Student: The site on this target, a putative endolysin, features a tryptophan on a strand, right after an arginine. How does the 80-residue minibinder meet it?
Target: MKHFKLSEFCQSKTAKDHGIDMTPPARVKASLEALVVNVLDPLREAVGKPIAVSSGYRPEKLNELIGGAATSQHSLGQAADINIGGMAPKQVCELIIKLGLPFDQLIMEFGRWTHVSYGPRNRRQVLTAKSVNGRTVYTPGL
Starting binder: QKYYSENYEKDKKILPALIKAVSEGNKKEANKILKKYFKKIPYSGYDPNDGIEAQLKVFEVMFPELKEEIEKLKEWFRSQ

Predicted complex (target, then binder):
Amino acid sequence: MKHFKLSEFCQSKTAKDHGIDMTPPARVKASLEALVVNVLDPLREAVGKPIAVSSGYRPEKLNELIGGAATSQHSLGQAADINIGGMAPKQVCELIIKLGLPFDQLIMEFGRWTHVSYGPRNRRQVLTAKSVNGRTVYTPGL
Amino acid sequence: QKYYSENYEKDKKILPALIKAVSEGNKKEANKILKKYFKKIPYSGYDPNDGIEAQLKVFEVMFPELKEEIEKLKEWFRSQ
Repeated sequence: MKHFKLSEFCQSKTAKDHGIDMTPPARVKASLEALVVNVLDPLREAVGKPIAVSSGYRPEKLNELIGGAATSQHSLGQAADINIGGMAPKQVCELIIKLGLPFDQLIMEFGRWTHVSYGPRNRRQVLTAKSVNGRTVYTPGL
Repeated sequence: QKYYSENYEKDKKILPALIKAVSEGNKKEANKILKKYFKKIPYSGYDPNDGIEAQLKVFEVMFPELKEEIEKLKEWFRSQ
């Protein structure tokens, strides 16, 4: 991991406030390292500026507390929500695609951040998440 | 080649107001600004604390001349 520390993916104010252990098990640690080496480090080198990680590893207890899907790739250490200063989330997604970086899911979420995942499948699934009448709707593409 | 955040002009207005409110100890105004700027997204699995933390990190990159003030904001937020 060249541009990131594991701790950046294992921090949560909500977890701290609720006494939830953010220590990644070995399998999660390995998944985070793979995400960084294959996706985030190359992205960081291409943009030449820091990538802000808002959410990485979510232990089952934290994921349940915040109402996340039981099958969330964040709980496997396979996903990160990111922002890059001066770039819209759509622009971040477009750059990841242009660079040919591997991913399983690449999601522009609510116009607010980019969700990117890397794991065994790497389907290169590109989605937009929007709120429609209080419900999350995923549509193909950006 | 230019890179634009769709929220860049909004960020330029909100950040000075937040810095001012926190520096004055005005917790009510600071939290009003955070709530307005980081309004709830009706999405299971969204944690507003992560959103706020990330945006403060983005501000630090976008506004390096305000690095010291933004570090104080991050410390204040984490202490809430």

Tutor: That tryptophan is the target's W113. Binder loop residues I41, Y43 and Y46 lie against it and nearby F110. The binder's helix 3 crosses the target's A52, S54 and N83, and helix 4 reaches the target's K13. All structures and binding changes here come from computation, with no measurement to confirm them.

Student: What happens with binder mutations E6F, in the opening loop, and A54T, in helix 3?

Tutor: Computed binding goes down, and the mutant cannot be placed reliably. Binder E6 has no lasting contact, while A54 rests against the target's S54. A branched threonine may crowd that spot, but either mutation could be responsible.

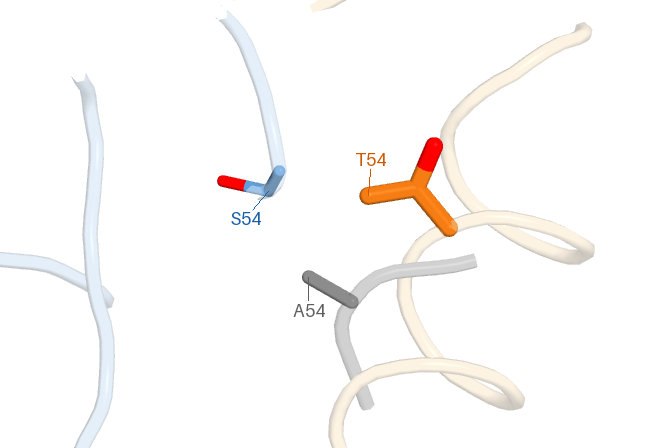
A54T near the target's S54, with the old side chain gray, the new one orange and target residues blue. Each close-up shows one of several predicted models, with close polar atoms joined by dashes; the text goes by what most predictions agree on, which may be fewer bonds.

Student: And R78Y, in helix 4?

Tutor: It is predicted to be beneficial. The arginine only grazes the target's K13, whereas tyrosine packs against it. Plausibly, a ring suits the lysine's hydrocarbon stem better than another positive charge does. The binder also shifts, with Y43 replacing Y46 against the target's W113. This mutant becomes the working design.

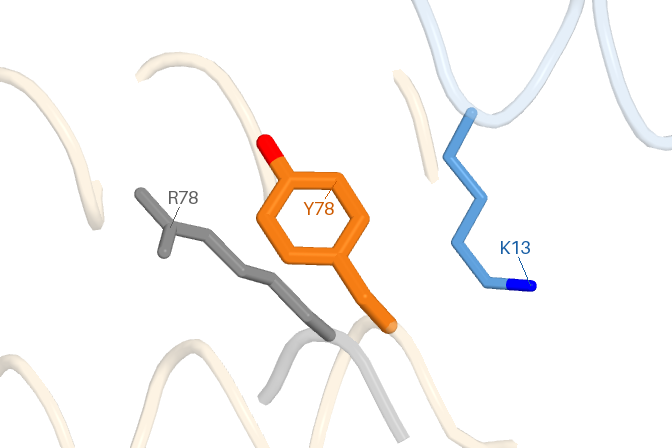
R78Y beside the target's K13.

Student: What about N7R, D50N and F77H together?

Tutor: The modelled interaction gets weaker. In helix 3, D50 hydrogen-bonds to the target's T14 and packs against its I66; asparagine turns to the target's S54 as the binder moves. The new arginine merely brushes the target, and histidine keeps the contact with its K13. No single cause stands out.

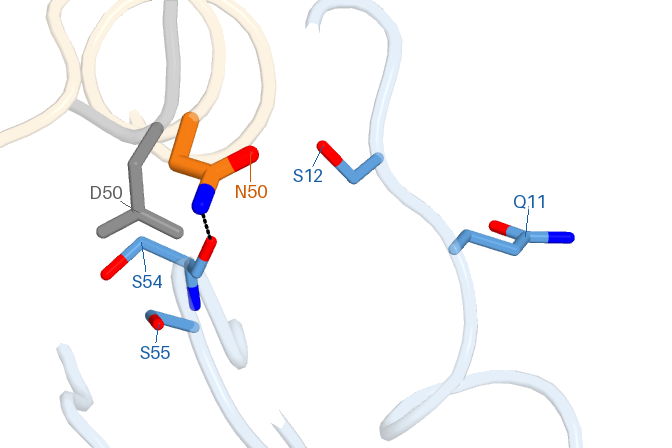
D50N near the target's Q11, S12, S54 and S55, with the old binder laid onto the new pose.

Student: How does the loop mutation P42D fare?

Tutor: Predicted binding is weaker. Proline lies against the target's F110, while aspartate finds no stable partner. The binder shifts, and its D47 and D50 lose their hydrogen bonds to the target's T14. Proline probably supplies both a nonpolar surface and loop stiffness.

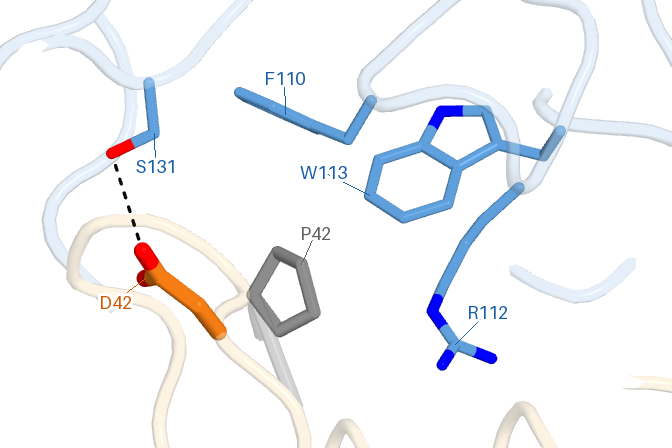
P42D with the target's F110, R112, W113 and S131.

Student: And V58L, in helix 3?

Tutor: Computed binding drops sharply. Valine sits against the target's N83, and leucine also reaches its A52 and I84. But the binder is displaced, losing contacts from I41 to the target's R112 and from Y43 to its W113. The extra bulk seems to cost more elsewhere than it gains locally.

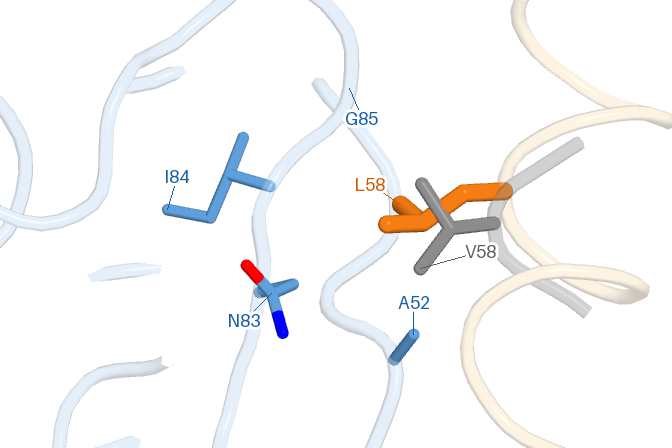
V58L among the target's A52, N83, I84 and G85, with the old binder laid onto the new pose.

Student: What does N49Q do in the same helix?

Tutor: It is predicted to be neutral. Asparagine hardly reaches the target's K13, T14 and D17; the longer glutamine packs against K13 and hydrogen-bonds to the other two. However, binder D47 loses its packing and D50 its hydrogen bond with T14, so gains and losses may cancel. The working design keeps N49.

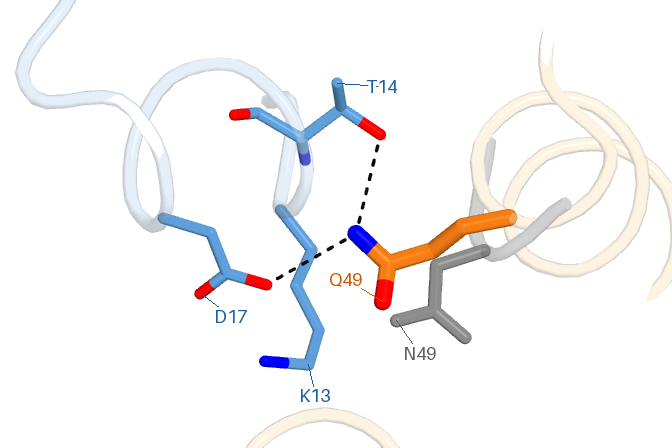
N49Q facing the target's K13, T14 and D17.

Student: Suppose P42K, Y43D and D50H come together?

Tutor: That combination is predicted to be deleterious. Binder positions 42 and 43 leave the target's F110 and W113 for its G134, and histidine gives up the aspartate's hold on the target's T14 and I66. Charged side chains likely suit the aromatic patch poorly, though the blame cannot be divided.

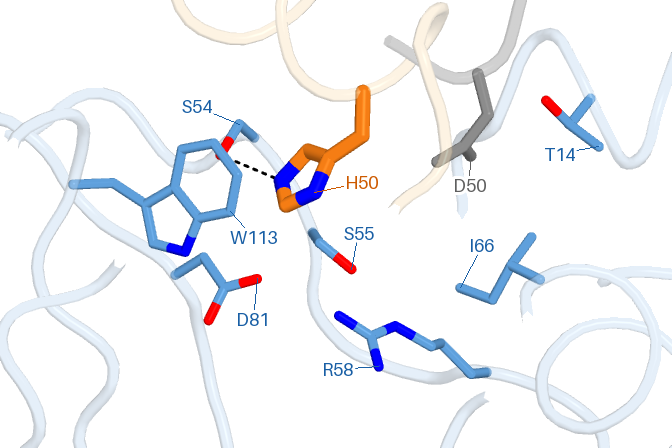
D50H with the target's T14, S54, S55, R58 and I66.

Student: What about S5Y with A54G?

Tutor: Predicted binding is stronger, and both join the working design. Serine has no steady partner, but tyrosine lies against the target's P89 and R112, and binder E6 gains a backbone hydrogen bond to the target's G111. Glycine, like alanine, only skims the target's S54. The ring offers a likely explanation, although it is not tested alone.

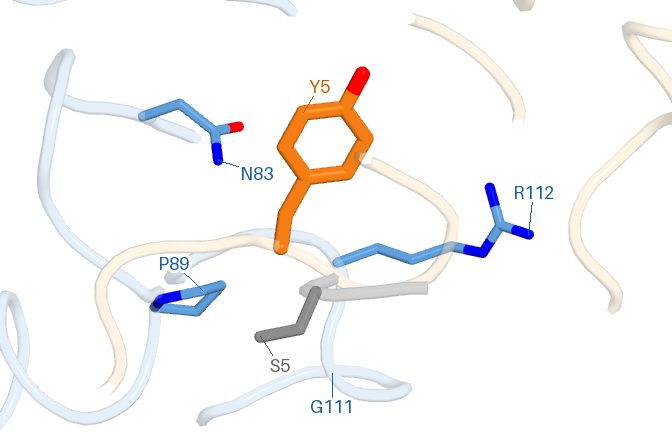
S5Y near the target's N83, P89, G111 and R112, with the old binder laid onto the new pose.

Student: And F77D, in helix 4?

Tutor: The modelled interaction gets much weaker, with no trustworthy placement of the binder. Phenylalanine packs against the target's K13. Aspartate might look like a natural partner for lysine, but the result suggests that the ring's broad nonpolar surface matters more than an opposite charge.

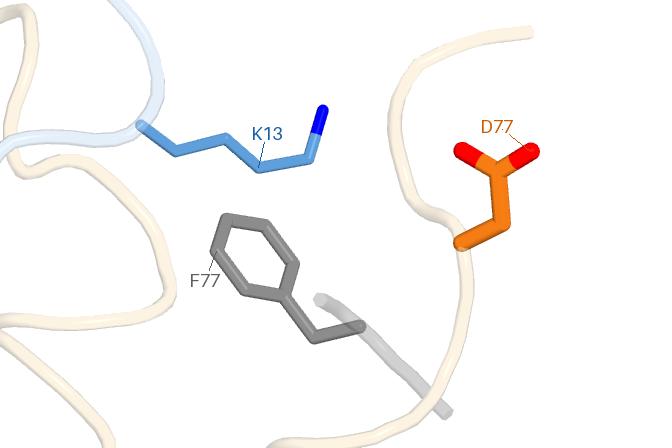
F77D near the target's K13, with the mutant laid onto the earlier design's pose.

Student: How do P42T and Y43T fare as a pair?

Tutor: Computed binding goes down. By now P42 only brushes the target's S131 and Y43 has no lasting contact; neither threonine finds one. Binder D11 even gains a salt bridge to the target's R112. The contacts do not explain the decline.

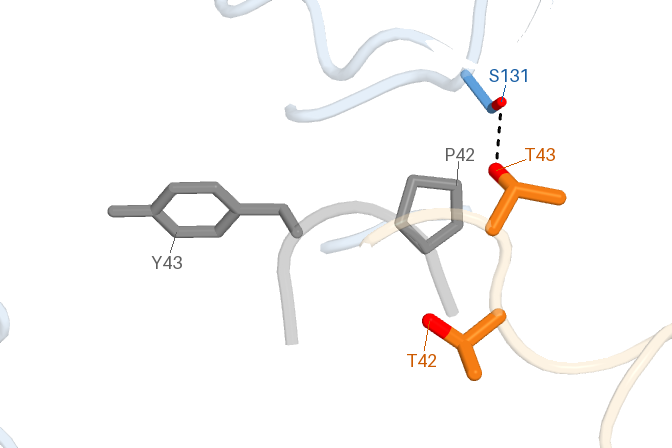
P42T and Y43T near the target's S131, with the old binder laid onto the new pose.

Student: What about Y4L, Y5S and I41L, all in loops?

Tutor: Predicted binding is essentially unchanged, so none is kept. Serine loses the ring's packing on the target's P89 and R112, but L4 settles against its G86, and binder D11 forms a salt bridge with R112. L41 meets R112 as isoleucine does. The opening loop apparently has alternative ways to sit.

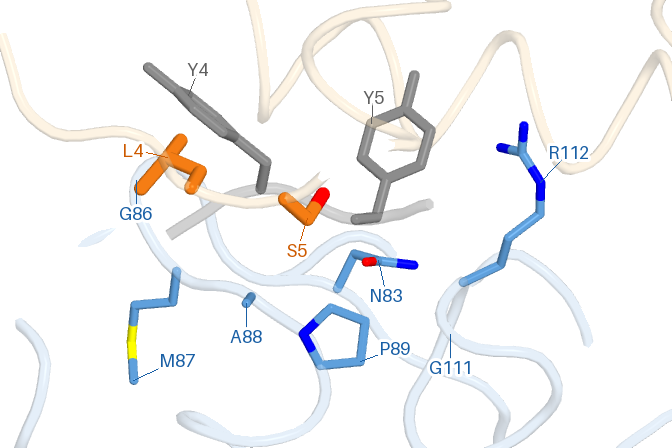
Y4L and Y5S with the target's G86, M87, A88, P89 and R112.

Student: And E6L with Y43W?

Tutor: The pair is predicted to be deleterious. Tryptophan reaches the target's W113, which the tyrosine is not holding. Leucine, though, loses E6's contacts with the target's G111 and R112, and the binder shifts, taking Y5 off the target's P89. Those losses may outweigh the new aromatic contact.

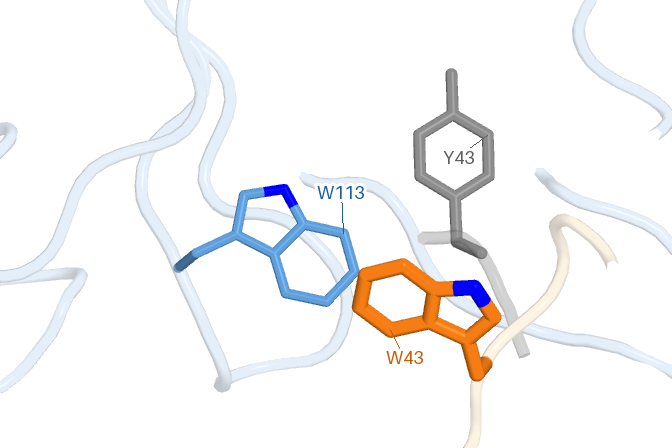
Y43W beside the target's W113, with the old binder laid onto the new pose.

Student: What does Q80V do at the binder's C-terminus?

Tutor: It makes the modelled interaction weaker. Q80 hydrogen-bonds through its backbone to the target's K13, and valine makes no stable contact. Since valine has the same backbone atoms, its branching may change how the chain end lies.

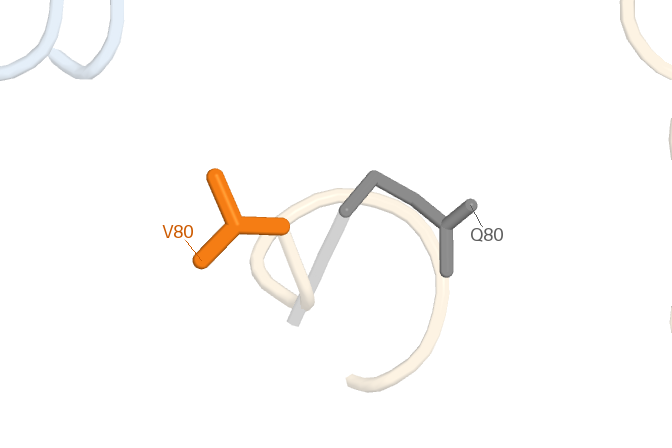
Q80V, with no target residue close enough to be drawn.

Student: And K57H, in helix 3?

Tutor: Predicted binding is far weaker, and the binder's position becomes uncertain. Lysine only lightly touches the target's E8, Q11, A52 and V53, so light contact does not make a position free to change. Histidine is shorter and mostly uncharged, and may lack the reach or charge this spot needs.

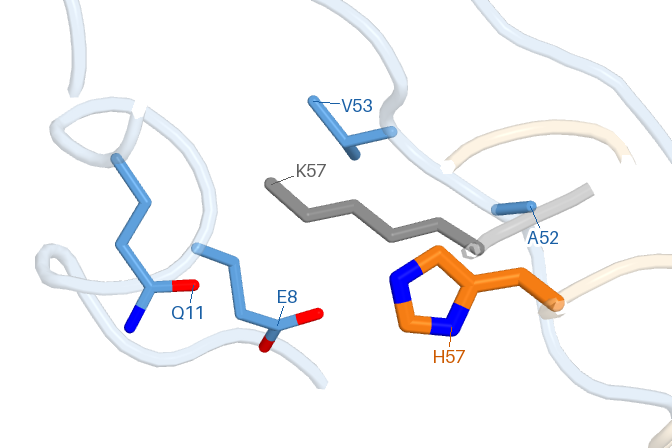
K57H with the target's E8, Q11, A52 and V53.

Student: How about F77I?

Tutor: Computed binding falls steeply. Isoleucine still packs against the target's K13, and the other contacts change in both directions, so they explain little. Taken with F77D, this suggests that the flat ring matters, perhaps also for the binder's own shape, and that being nonpolar is not enough.

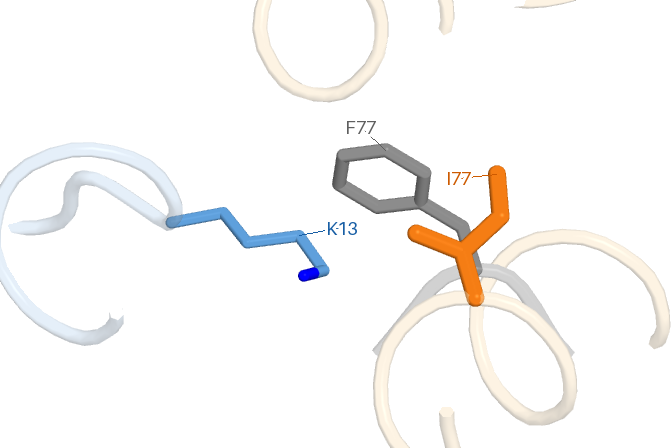
F77I beside the target's K13.

Student: What happens with N7G, I41L and K57R?

Tutor: The modelled interaction gets stronger, and the working design takes all three. Arginine hydrogen-bonds to the backbone of the target's Q11, V53 and S54, which suits its long reach and multiple donors. G7 and L41 loosen their packing on the target's R112, while binder E6, D11 and Q55 gain polar contacts with it. R57 is a plausible contributor, but its share is unknown.

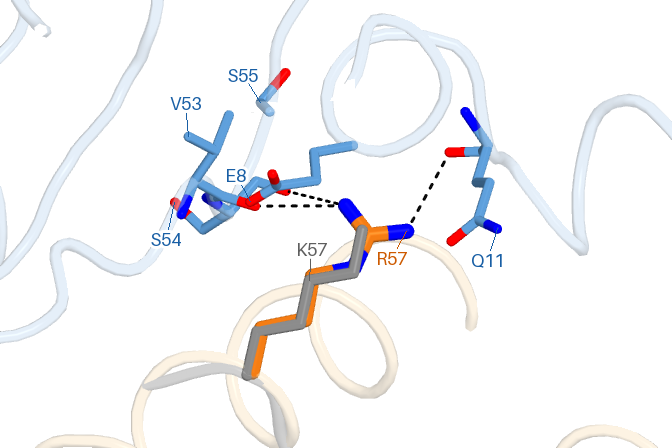
K57R with the target's E8, Q11, V53, S54 and S55.

Student: And G51I, in helix 3?

Tutor: It is predicted to be beneficial and is carried forward. Neither glycine nor isoleucine has a steady target contact. Elsewhere, binder Y8 and Y43 gain hydrogen bonds to the target's R112, while Y5 leaves that residue and E6 leaves the target's G111. The effect seems indirect, perhaps through a firmer helix or altered packing within the binder.

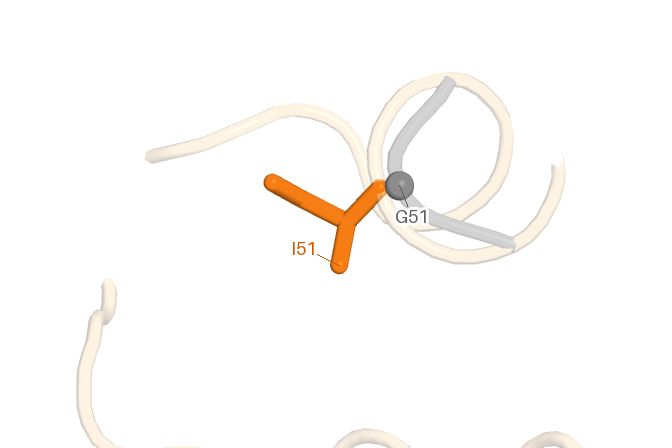
G51I, with no target residue near enough to be shown.

Student: What about Y4G, N49D and E53A?

Tutor: Computed binding goes down a long way. D49 brings a negative charge close to the target's D17, and alanine loses E53's contacts with the target's S12 and K13. Position 4 makes only glancing contact either way, but binder Y8 comes off the target's R112. Repulsion and lost contacts could both contribute.

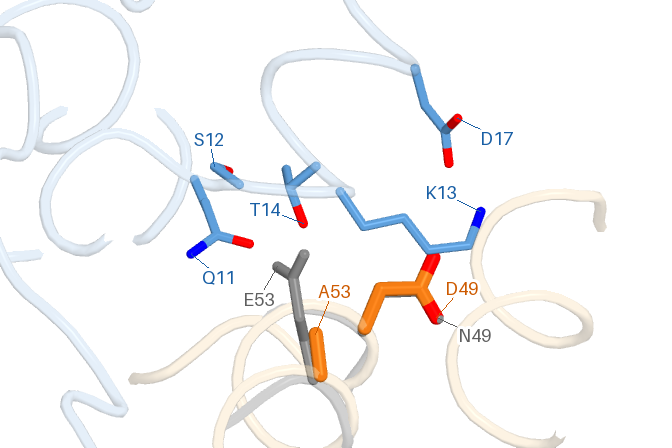
N49D and E53A with the target's Q11, S12, K13, T14 and D17.

Student: Which design comes out best overall?

Tutor: The one carrying S5Y, N7G, I41L, G51I, A54G, K57R and R78Y. Its predicted binding is far stronger than the starting binder's, and its interface is modelled with confidence.
Final binder: QKYYYEGYEKDKKILPALIKAVSEGNKKEANKILKKYFKKLPYSGYDPNDIIEGQLRVFEVMFPELKEEIEKLKEWFYSQ

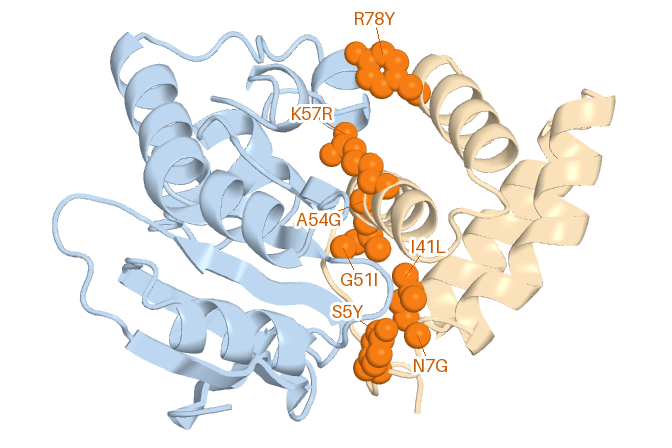
The final complex, with the target pale blue, the binder pale orange and side chains that differ from the start as orange spheres.

Student: So what does this target want from a binder?

Tutor: The predictions favor aromatic rings at binder positions 77 and 78, against the target's K13, with E53 and Q80 alongside. Across the site, the target's R112 is surrounded by binder Y8, P42 and Y43, with a salt bridge from D11 and a hydrogen bond from Q55. Y43 also covers the target's F110 and W113, and Y5 lies by its P89, though that ring can be replaced in some company.

In between, they favor aspartates at binder positions 47 and 50 by the target's T14 and I66, a long, positive side chain at 57 that reaches the target's backbone, and compact V58 on its N83, with V61 and M62 nearby. Isoleucine is preferred to glycine at 51, even without direct contact.

They disfavor aspartate or isoleucine at binder position 77, histidine at 57, leucine at 58, aspartate at 42 and valine at 80. More tentatively, since these appear only in combinations, avoid extra bulk at 54 and a negative charge at 49, next to the target's D17.